The binder covers a surface made mostly of loops, bordered by strand and helix, on a hydrogenase maturation protease from Methanomicrobiales. It is a nanobody (VHH), numbered sequentially along its chain rather than by an antibody scheme. All structures and binding effects here are computed, and however believable, none has been measured.

Target sequence: MADKKTRIIACGNPLMGNDGVGPAVLDCLLADHPDLDAVEGGLGGLGLLPLIEDYDRVIIIDAMTGYGRKGDVRIFREPPDSRFFPMSLHDIGVVEALAVAKEIGYTTEVIIIAVEGGVIDTFGDTLDPEVRAVVPRVCRMVLEEWEKG

Starting binder: QVQLVESGGGSVQAGGSLRLSCAASGSIDGLSLMGWFRQAPGKEREGVAALDLGEDILYYADSVKGRFTVSLDNAKNTVYLQMNSLKPEDTALYYCAAMGYTLDEDGTPSPQIYWGQGTQVTVSA

Modelled complex:
Amino acid sequence: MADKKTRIIACGNPLMGNDGVGPAVLDCLLADHPDLDAVEGGLGGLGLLPLIEDYDRVIIIDAMTGYGRKGDVRIFREPPDSRFFPMSLHDIGVVEALAVAKEIGYTTEVIIIAVEGGVIDTFGDTLDPEVRAVVPRVCRMVLEEWEKG
Amino acid sequence: QVQLVESGGGSVQAGGSLRLSCAASGSIDGLSLMGWFRQAPGKEREGVAALDLGEDILYYADSVKGRFTVSLDNAKNTVYLQMNSLKPEDTALYYCAAMGYTLDEDGTPSPQIYWGQGTQVTVSA
């Protein structure tokens, strides 16, 4: 089989309210698919480079802010334009890491599945109802993207 | 391994004050966040206040803003929660919590969340 080597990477802080959506989707994935190559990405940044280095394709799950209503889901098949990237998608570290990866010659295809979390300023280990409600759908979306590879 | 030990709980009349302490020990160099949760009987645990351990970034639940203050004593590795103008609604078991990431041999981050045993705060009308 000549399938692409694909990894799923869930980013976010589980103690910062809706920033925990990535970890929540990861829990959903691993509950039904414990052998899936799905790992925590932490808060992003250059620590992502070792996680993507040997993969043909990665699917990144992360929170976003300012792209819609709380609970909205978007798929970025190309990294967002950094000139207009909202700081609240602490993905400045993710986008920066992906830019470094490209500069140093990584050819990994990157798909970002992002969930709108609104303003992330709440210390808490729970998701708002609107965000929690979409976790099962995002979990299915990640599996569908994984299967395309 | 990180251990968190709370102290300072007790009973107080409404309008009174208490100061909670959370002493951290063990492998504390990797911690990035410390804070306080509380749980009243029959209710979900909720975040109260937290401190970023390298910055002056503070987080507060709306219900405690202006009444509670979180602070850090670096020399003692201790986080405090000063609770003023206490209300009966503040009655709960208060837990210290801390978070950091460890890396496995492959560089994969693993979030580590540590909890204390809890200290009771009771506010009578």
């Amino acid at each position: 089989m000549a399938d692409k080597k694909t990894r799923i990477i869930a980013c976010g802080n589980p103690l910062m309210g809706n920033d925990g959506v990535g970890p929540a989707v990861l829990d959903c994935l691993l509950a039904d698919h414990p052998d899936l190559d799905a790992v925590e990405g932490g808060l992003g940044g250059l620590g992502l480079l070792p996680l993507i280095e040997d993969y043909d394709r990665v699917i990144i799950i992360d929170a976003m802010t300012g792209y819609g209503r709380k609970g909205d889901v978007r798929i970025f098949r190309e990294p967002p334009d950094s000139r207009f990237f909202p700081m609240s998608l602490h993905d400045i570290g993710v986008v920066e890491a992906l830019a470094v990866a490209k500069e140093i010659g990584y050819t990994t295809e990157v798909i970002i599945i992002a969930v709108e979390g609104g303003v992330i300023d709440t210390f808490g280990d729970t998701l708002d109802p609107e965000v929690r409600a979409v976790v099962p759908r995002v979990c299915r979306m990640v599996l569908e993207e994984w299967e395309k590879g | 391994q990180v251990q968190l030990v709370e102290s300072g709980g007790g009973s107080v009349q409404a309008g009174g004050s208490l100061r909670l302490s959370c002493a951290a020990s063990g492998s504390i160099d990797g911690l990035s966040l410390m804070g306080w949760f509380r749980q009243a009987p029959g209710k979900e645990r909720e975040g109260v206040a937290a401190l970023d351990l390298g910055e002056d970034i503070l987080y507060y639940a709306d219900s405690v803003k202006g009444r509670f203050t979180v602070s850090l004593d670096n020399a003692k590795n201790t986080v405090y929660l000063q609770m003023n103008s206490l209300k009966p609604e503040d009655t709960a078991l208060y837990y210290c919590a801390a978070m950091g990431y460890t890396l496995d041999e492959d560089g994969t981050p693993s979030p580590q969340i540590y909890w204390g045993q809890g200290t009771q705060v009771t506010v009578s009308a």

At the start, the binder's CDR3 lies across target residues G12 to L15, V39 to G42, and L51. Binder L33, F37, A50 and Y59 surround target F123, and framework R45 forms a salt bridge with target D125. Each mutant is compared with the parent sequence, the best design up to that point. Changes are always in the binder.

The first mutant combines M99L and P109I in CDR3. M99 rests on target N13, P14 and L15, and P109 on target E40, G41 and L51. It is predicted to be about as good a binder as the parent sequence, which stays. L99 keeps only P14, I109 grazes E40 and G47, and binder Y101 loses its hydrogen bond to the target G12 backbone. The contacts thin out, so they do not explain the even result.

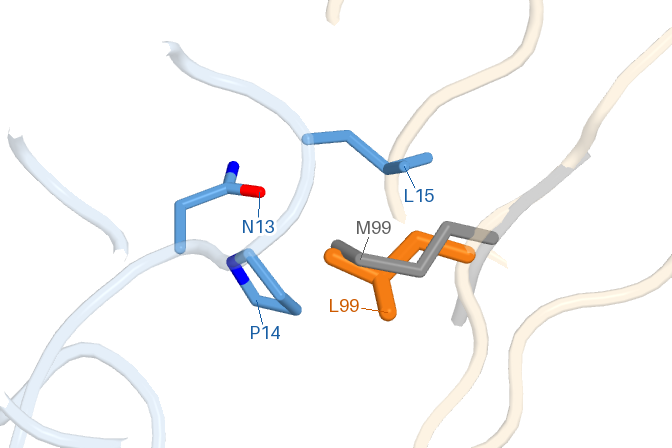
M99L beside target N13, P14 and L15, with the old side chain in gray, the new one in orange and target residues in blue. Only one of the repeated predictions is pictured each time, with dashes for its possible hydrogen bonds; the description keeps to bonds found in a majority of the models.

Y59F removes the hydroxyl from a CDR2 ring lying against target M16 and F123, while I113L reshapes a CDR3 side chain on target P14 and L15. Bearing both, the binder is predicted to bind far less strongly. No reliable pose emerges, so it is unclear which of these conservative changes is costly.

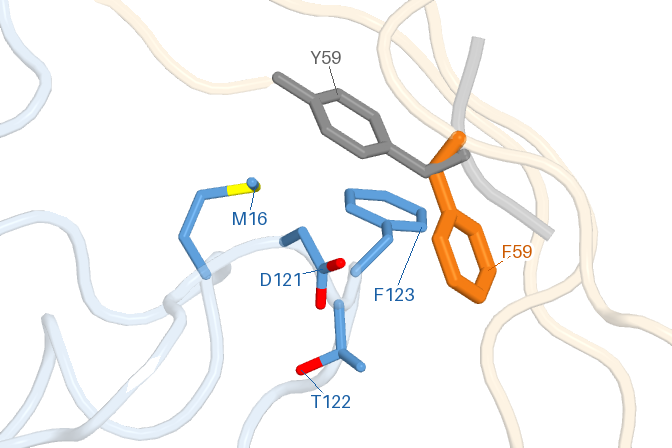
Y59F with target M16, D121, T122 and F123.

A50N and Y59V alter two CDR2 residues that touch target F123, with Y59 also reaching M16. The predicted effect on binding is a large decrease, and the binder cannot be placed with confidence. A polar amide may sit poorly against phenylalanine, and valine offers less surface than tyrosine.

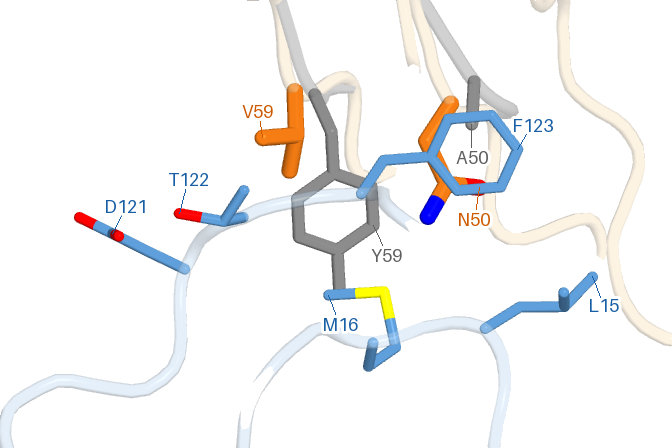
Y59V and A50N laid onto the parent's pose, near target L15, M16 and F123.

L33V shortens a CDR1 residue touching target L15 and F123, and I113W enlarges the one on P14 and L15. Once they are introduced, the modelled binder becomes far weaker, with no dependable pose. Valine might leave a gap, or tryptophan might crowd the target loop.

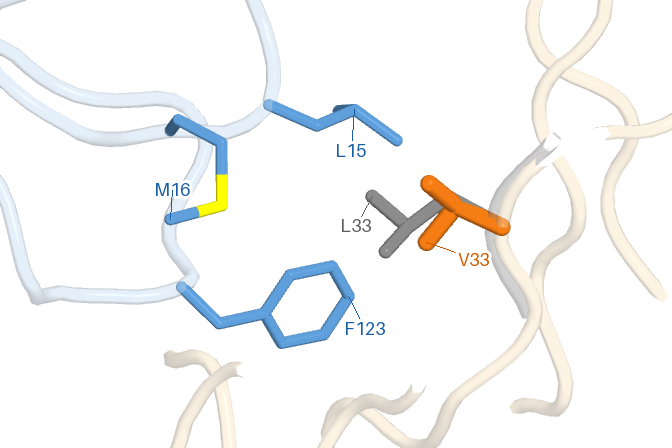
L33V laid onto the parent's pose, with target L15, M16 and F123.

Y59Q replaces the ring against target M16 and F123, and I113G removes the side chain against P14 and L15. This mutant is predicted to be a far worse binder than the parent sequence. Its placement is uncertain, plausibly because both changes give up nonpolar surface.

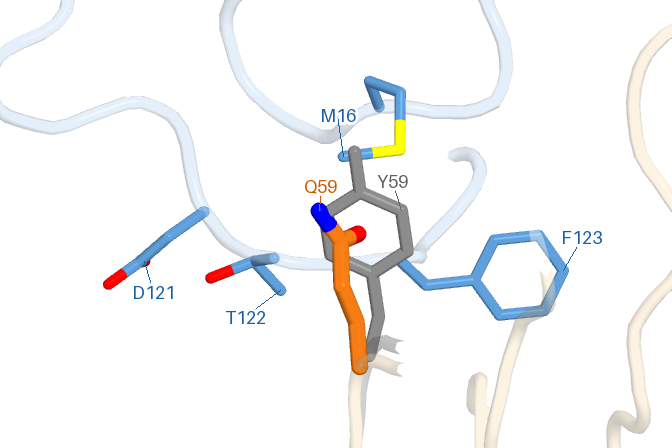
Y59Q laid onto the parent's pose, with target M16, D121, T122 and F123.

M99L, at the position touching target N13 to L15, is now paired with P111Q, which replaces a CDR3 proline resting on target E40. With these substitutions the binder is predicted to bind far more strongly, and it becomes the parent sequence. Q111 hydrogen bonds to the target G12 backbone, which binder Y101 releases, and lies against P14 and E40. Its own backbone also bonds to E40, and unlike proline it has a backbone NH to donate. L99 touches P14, and binder F37 gains target L15. Since M99L also appeared in a neutral mutant, the new hydrogen bonds are the likelier cause, though P111Q is not tested alone.

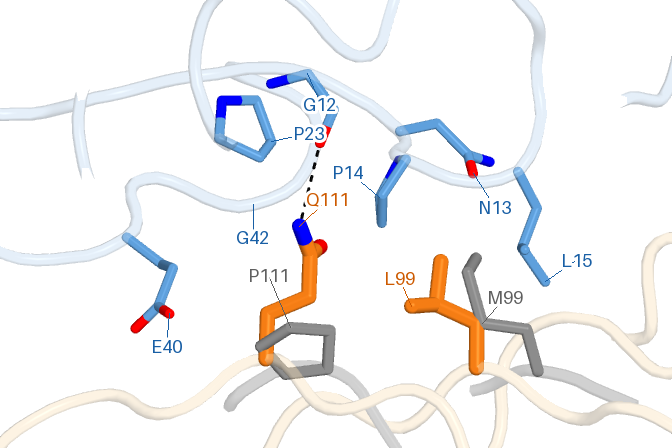
P111Q and M99L among target G12, N13, P14, L15, E40 and G42.

The next mutant carries L33S, Y59V, A98L and S110K. L33 touches target L15 and F123, Y59 now leans on M16, and A98 and S110 only brush L15 and E40, respectively. Predicted binding decreases, so the parent stays. S33 hydrogen bonds to target N13, V59 meets M16, D121 and T122, and L98 and K110 remain peripheral. Binder D52 gains target M16 and binder E55 bonds to the target H90 backbone, while binder Y101 leaves G42. The added contacts may not repay the loss of leucine's hydrophobic cover.

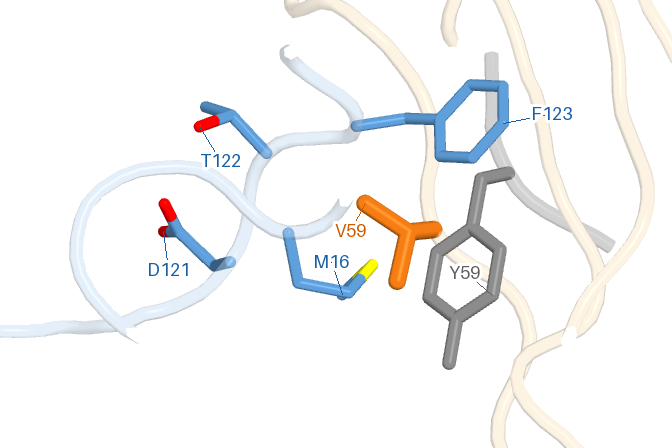
Y59V with target M16, D121, T122 and F123.

L33Y and I113W put aromatic rings where aliphatic side chains meet target L15 and F123, and P14 and L15, respectively. With both in place, the binder is expected to become far weaker. No trustworthy pose is found, perhaps because the rings overcrowd the space around L15.

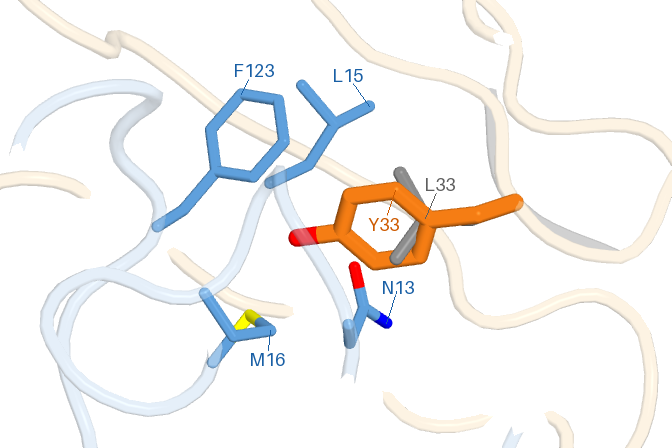
L33Y laid onto the parent's pose, with target N13, L15, M16 and F123.

L33I and I113S change the same two residues flanking target L15. The mutant is predicted to be a worse binder than the parent sequence. I33 only skims N13 and F123, and S113 hardly reaches P14 and L15. Binder F37 loses L15 too, and binder Y59 shifts from M16 to target D121 through F123. Uncovering L15 is a likely cost.

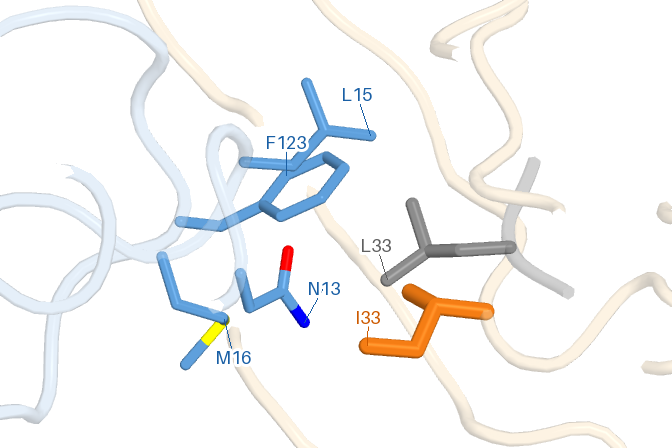
L33I with target N13, L15, M16 and F123.

S110L changes a residue that brushes target E40, and I113L the one on P14 and L15. Carrying the pair, the binder is predicted to bind less strongly. L110 stays marginal, and L113 keeps L15 but loses P14, although binder Q111 gains target G42. Isoleucine's branching may fit this loop better than leucine's.

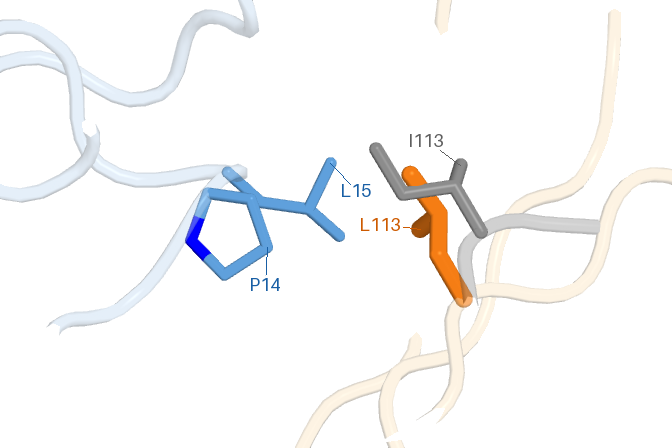
I113L with target P14 and L15.

L33G, L99I, Y101I and T108N come together. L33 touches target L15 and F123, L99 touches P14, Y101 lies on G42, and T108 grazes V39. The computed change in binding is a large drop, without a settled pose. Glycine strips away a hydrophobic contact, but any of the changes could contribute.

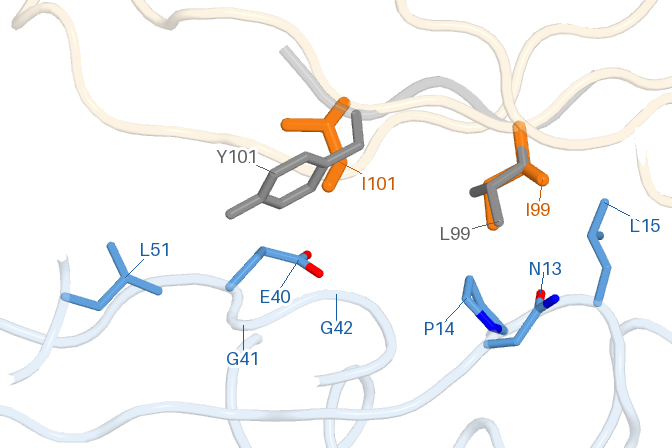
L99I and Y101I near target N13 to L15 and E40 to G42.

Another mutant combines S32I and L33M in CDR1 with Y101Q and S110R in CDR3. S32 has no lasting target contact, L33 touches L15 and F123, Y101 lies on G42, and S110 brushes E40. Once these are introduced, the binder is predicted to become tighter, and it is the new parent sequence. I32 reaches target L43, M33 spans M16 and F123, and binder L99 picks up L15. Q101 only skims G42 and L43, and R110 skims E40. Wider hydrophobic cover is a plausible reason, though no change is isolated.

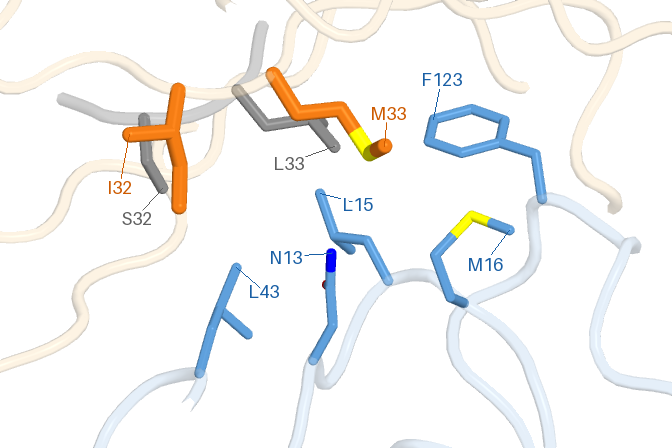
L33M and S32I with target N13, L15, M16, L43 and F123.

G35K adds a long, charged side chain where glycine just meets target F123, and P109V replaces the proline on target L51. The result is predicted to be a far worse binder than the parent sequence, with no convincing pose. There may be no room for lysine beside F123.

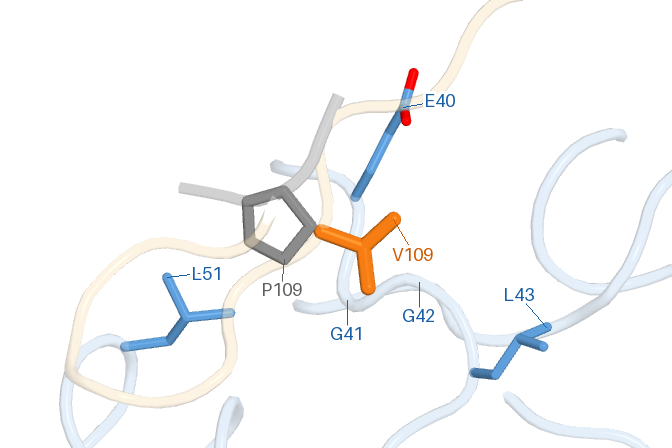
P109V laid onto the parent's pose, with target E40 to L43 and L51.

Q111R replaces the glutamine bonded to target G12 and E40, and I113M the isoleucine on P14 and L15. Bearing these changes, the binder is expected to bind far less strongly. R111 forms salt bridges with target D27 and E40 and touches P14 and P23, but the backbone hydrogen bonds are gone. M113 keeps both neighbours. The lost bonds or a poorer methionine fit could be responsible, but the contacts do not explain so large a fall.

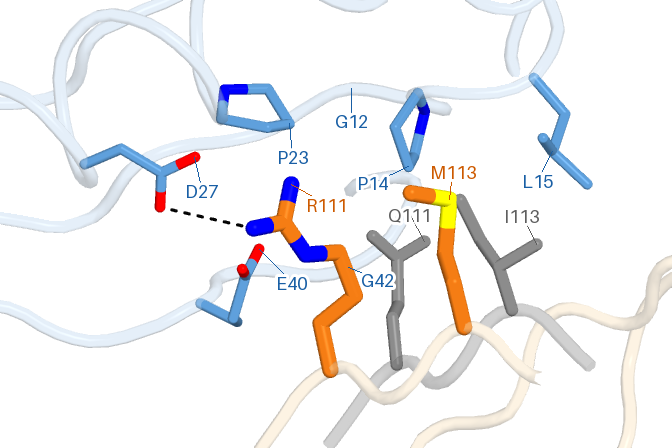
Q111R and I113M with target G12, P14, L15, P23, D27 and E40.

M33P, G35M, Y59R and R110L are made together. M33 touches target M16 and F123, Y59 touches M16, and G35 and R110 graze F123 and E40, respectively. Predicted binding decreases sharply, and no pose is reliable. Proline could distort CDR1, while added bulk or charge could disturb the fit around F123 and M16.

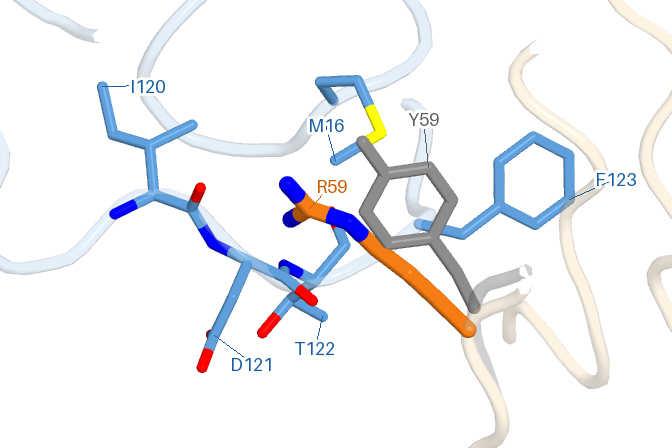
Y59R laid onto the parent's pose, with target M16 and I120 to F123.

T108L and P109I change neighbouring CDR3 residues that rest on target V39 and L51, respectively. With them, the modelled binder becomes tighter and takes over as the parent sequence. L108 stays on V39, and I109 keeps L51 while adding G41. Larger aliphatic side chains probably suit this nonpolar patch. P109I was also in the first, neutral mutant, so any benefit may depend on the surrounding sequence.

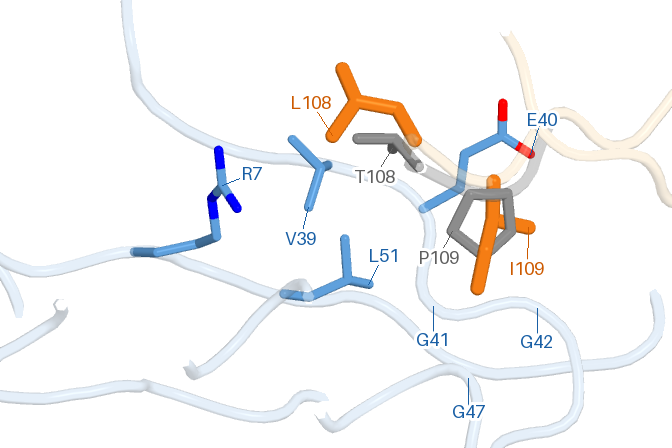
P109I and T108L near target R7, V39, E40, G41 and L51.

A50W, L99I, G107W and Q111H follow. A50 touches target F123, L99 touches P14 and L15, G107 grazes L51, and Q111 bonds to G12 and E40. This mutant is predicted to be a far worse binder than the parent sequence and has no confident placement. Tryptophans replacing such small residues may clash, and histidine may not reproduce glutamine's bonding.

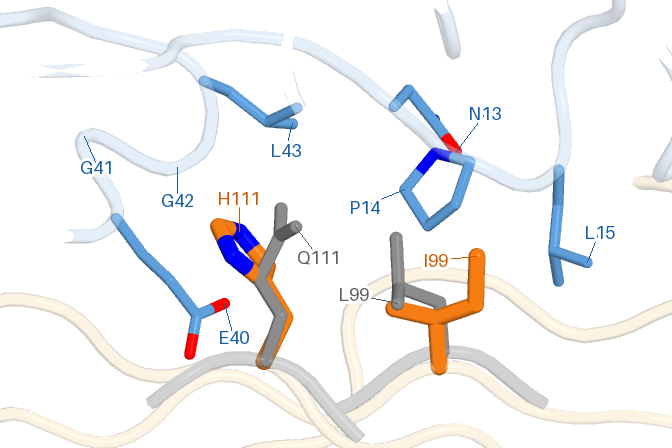
Q111H and L99I laid onto the parent's pose, near target N13 to L15 and E40 to L43.

Q101L and Q111R replace two glutamines. In this parent Q101 hydrogen bonds to the target L43 backbone, and Q111 to G12 and E40. With both substitutions, the binder is predicted to bind with about unchanged strength, and the parent stays. L101 only skims G42 and L43, while R111 again forms salt bridges with D27 and E40. These may offset the lost hydrogen bonds, which suggests that arginine alone does not account for the earlier fall with I113M.

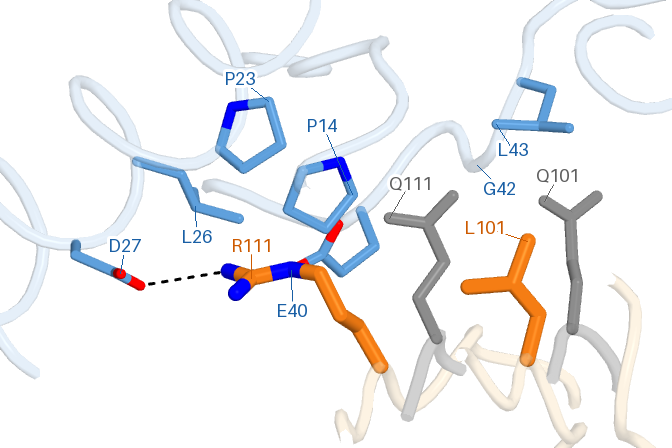
Q111R and Q101L with target P14, P23, D27, E40, G42 and L43.

The best design overall carries S32I, L33M, M99L, Y101Q, T108L, P109I, S110R and P111Q. It is predicted to bind far better than the starting design, with a confidently modelled interface.

Final binder: QVQLVESGGGSVQAGGSLRLSCAASGSIDGLIMMGWFRQAPGKEREGVAALDLGEDILYYADSVKGRFTVSLDNAKNTVYLQMNSLKPEDTALYYCAALGQTLDEDGLIRQQIYWGQGTQVTVSA

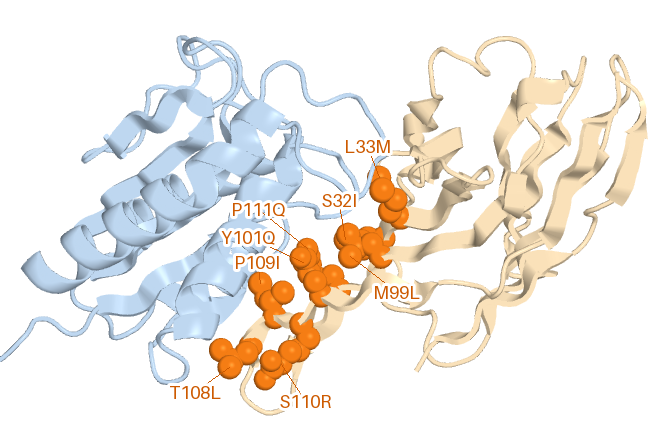
The whole final complex, with the target in pale blue, the binder in pale orange and side chains that differ from the start as orange spheres.

The predictions favor hydrophobic cover for this target's loops, combined with hydrogen bonds to its backbone. Binder L99, I113 and F37 cover target P14 and L15, while M33, F37, A50 and Y59 enclose M16 and F123. Aliphatic residues at binder positions 32, 108 and 109 suit target L43, V39 and L51. Glutamine at 111 bonds to G12 and E40, glutamine at 101 bonds to the L43 backbone, and R45 pairs with D125. Arginine at 111 brings salt bridges but no predicted gain.

The predictions also favor keeping I113 and Y59, since every mutant that replaces either fares worse. They argue against bulky or polar residues at 35 and 50, and against small, beta-branched or aromatic residues or proline at 33. Every mutant carries several changes, so these preferences are inferences from combinations.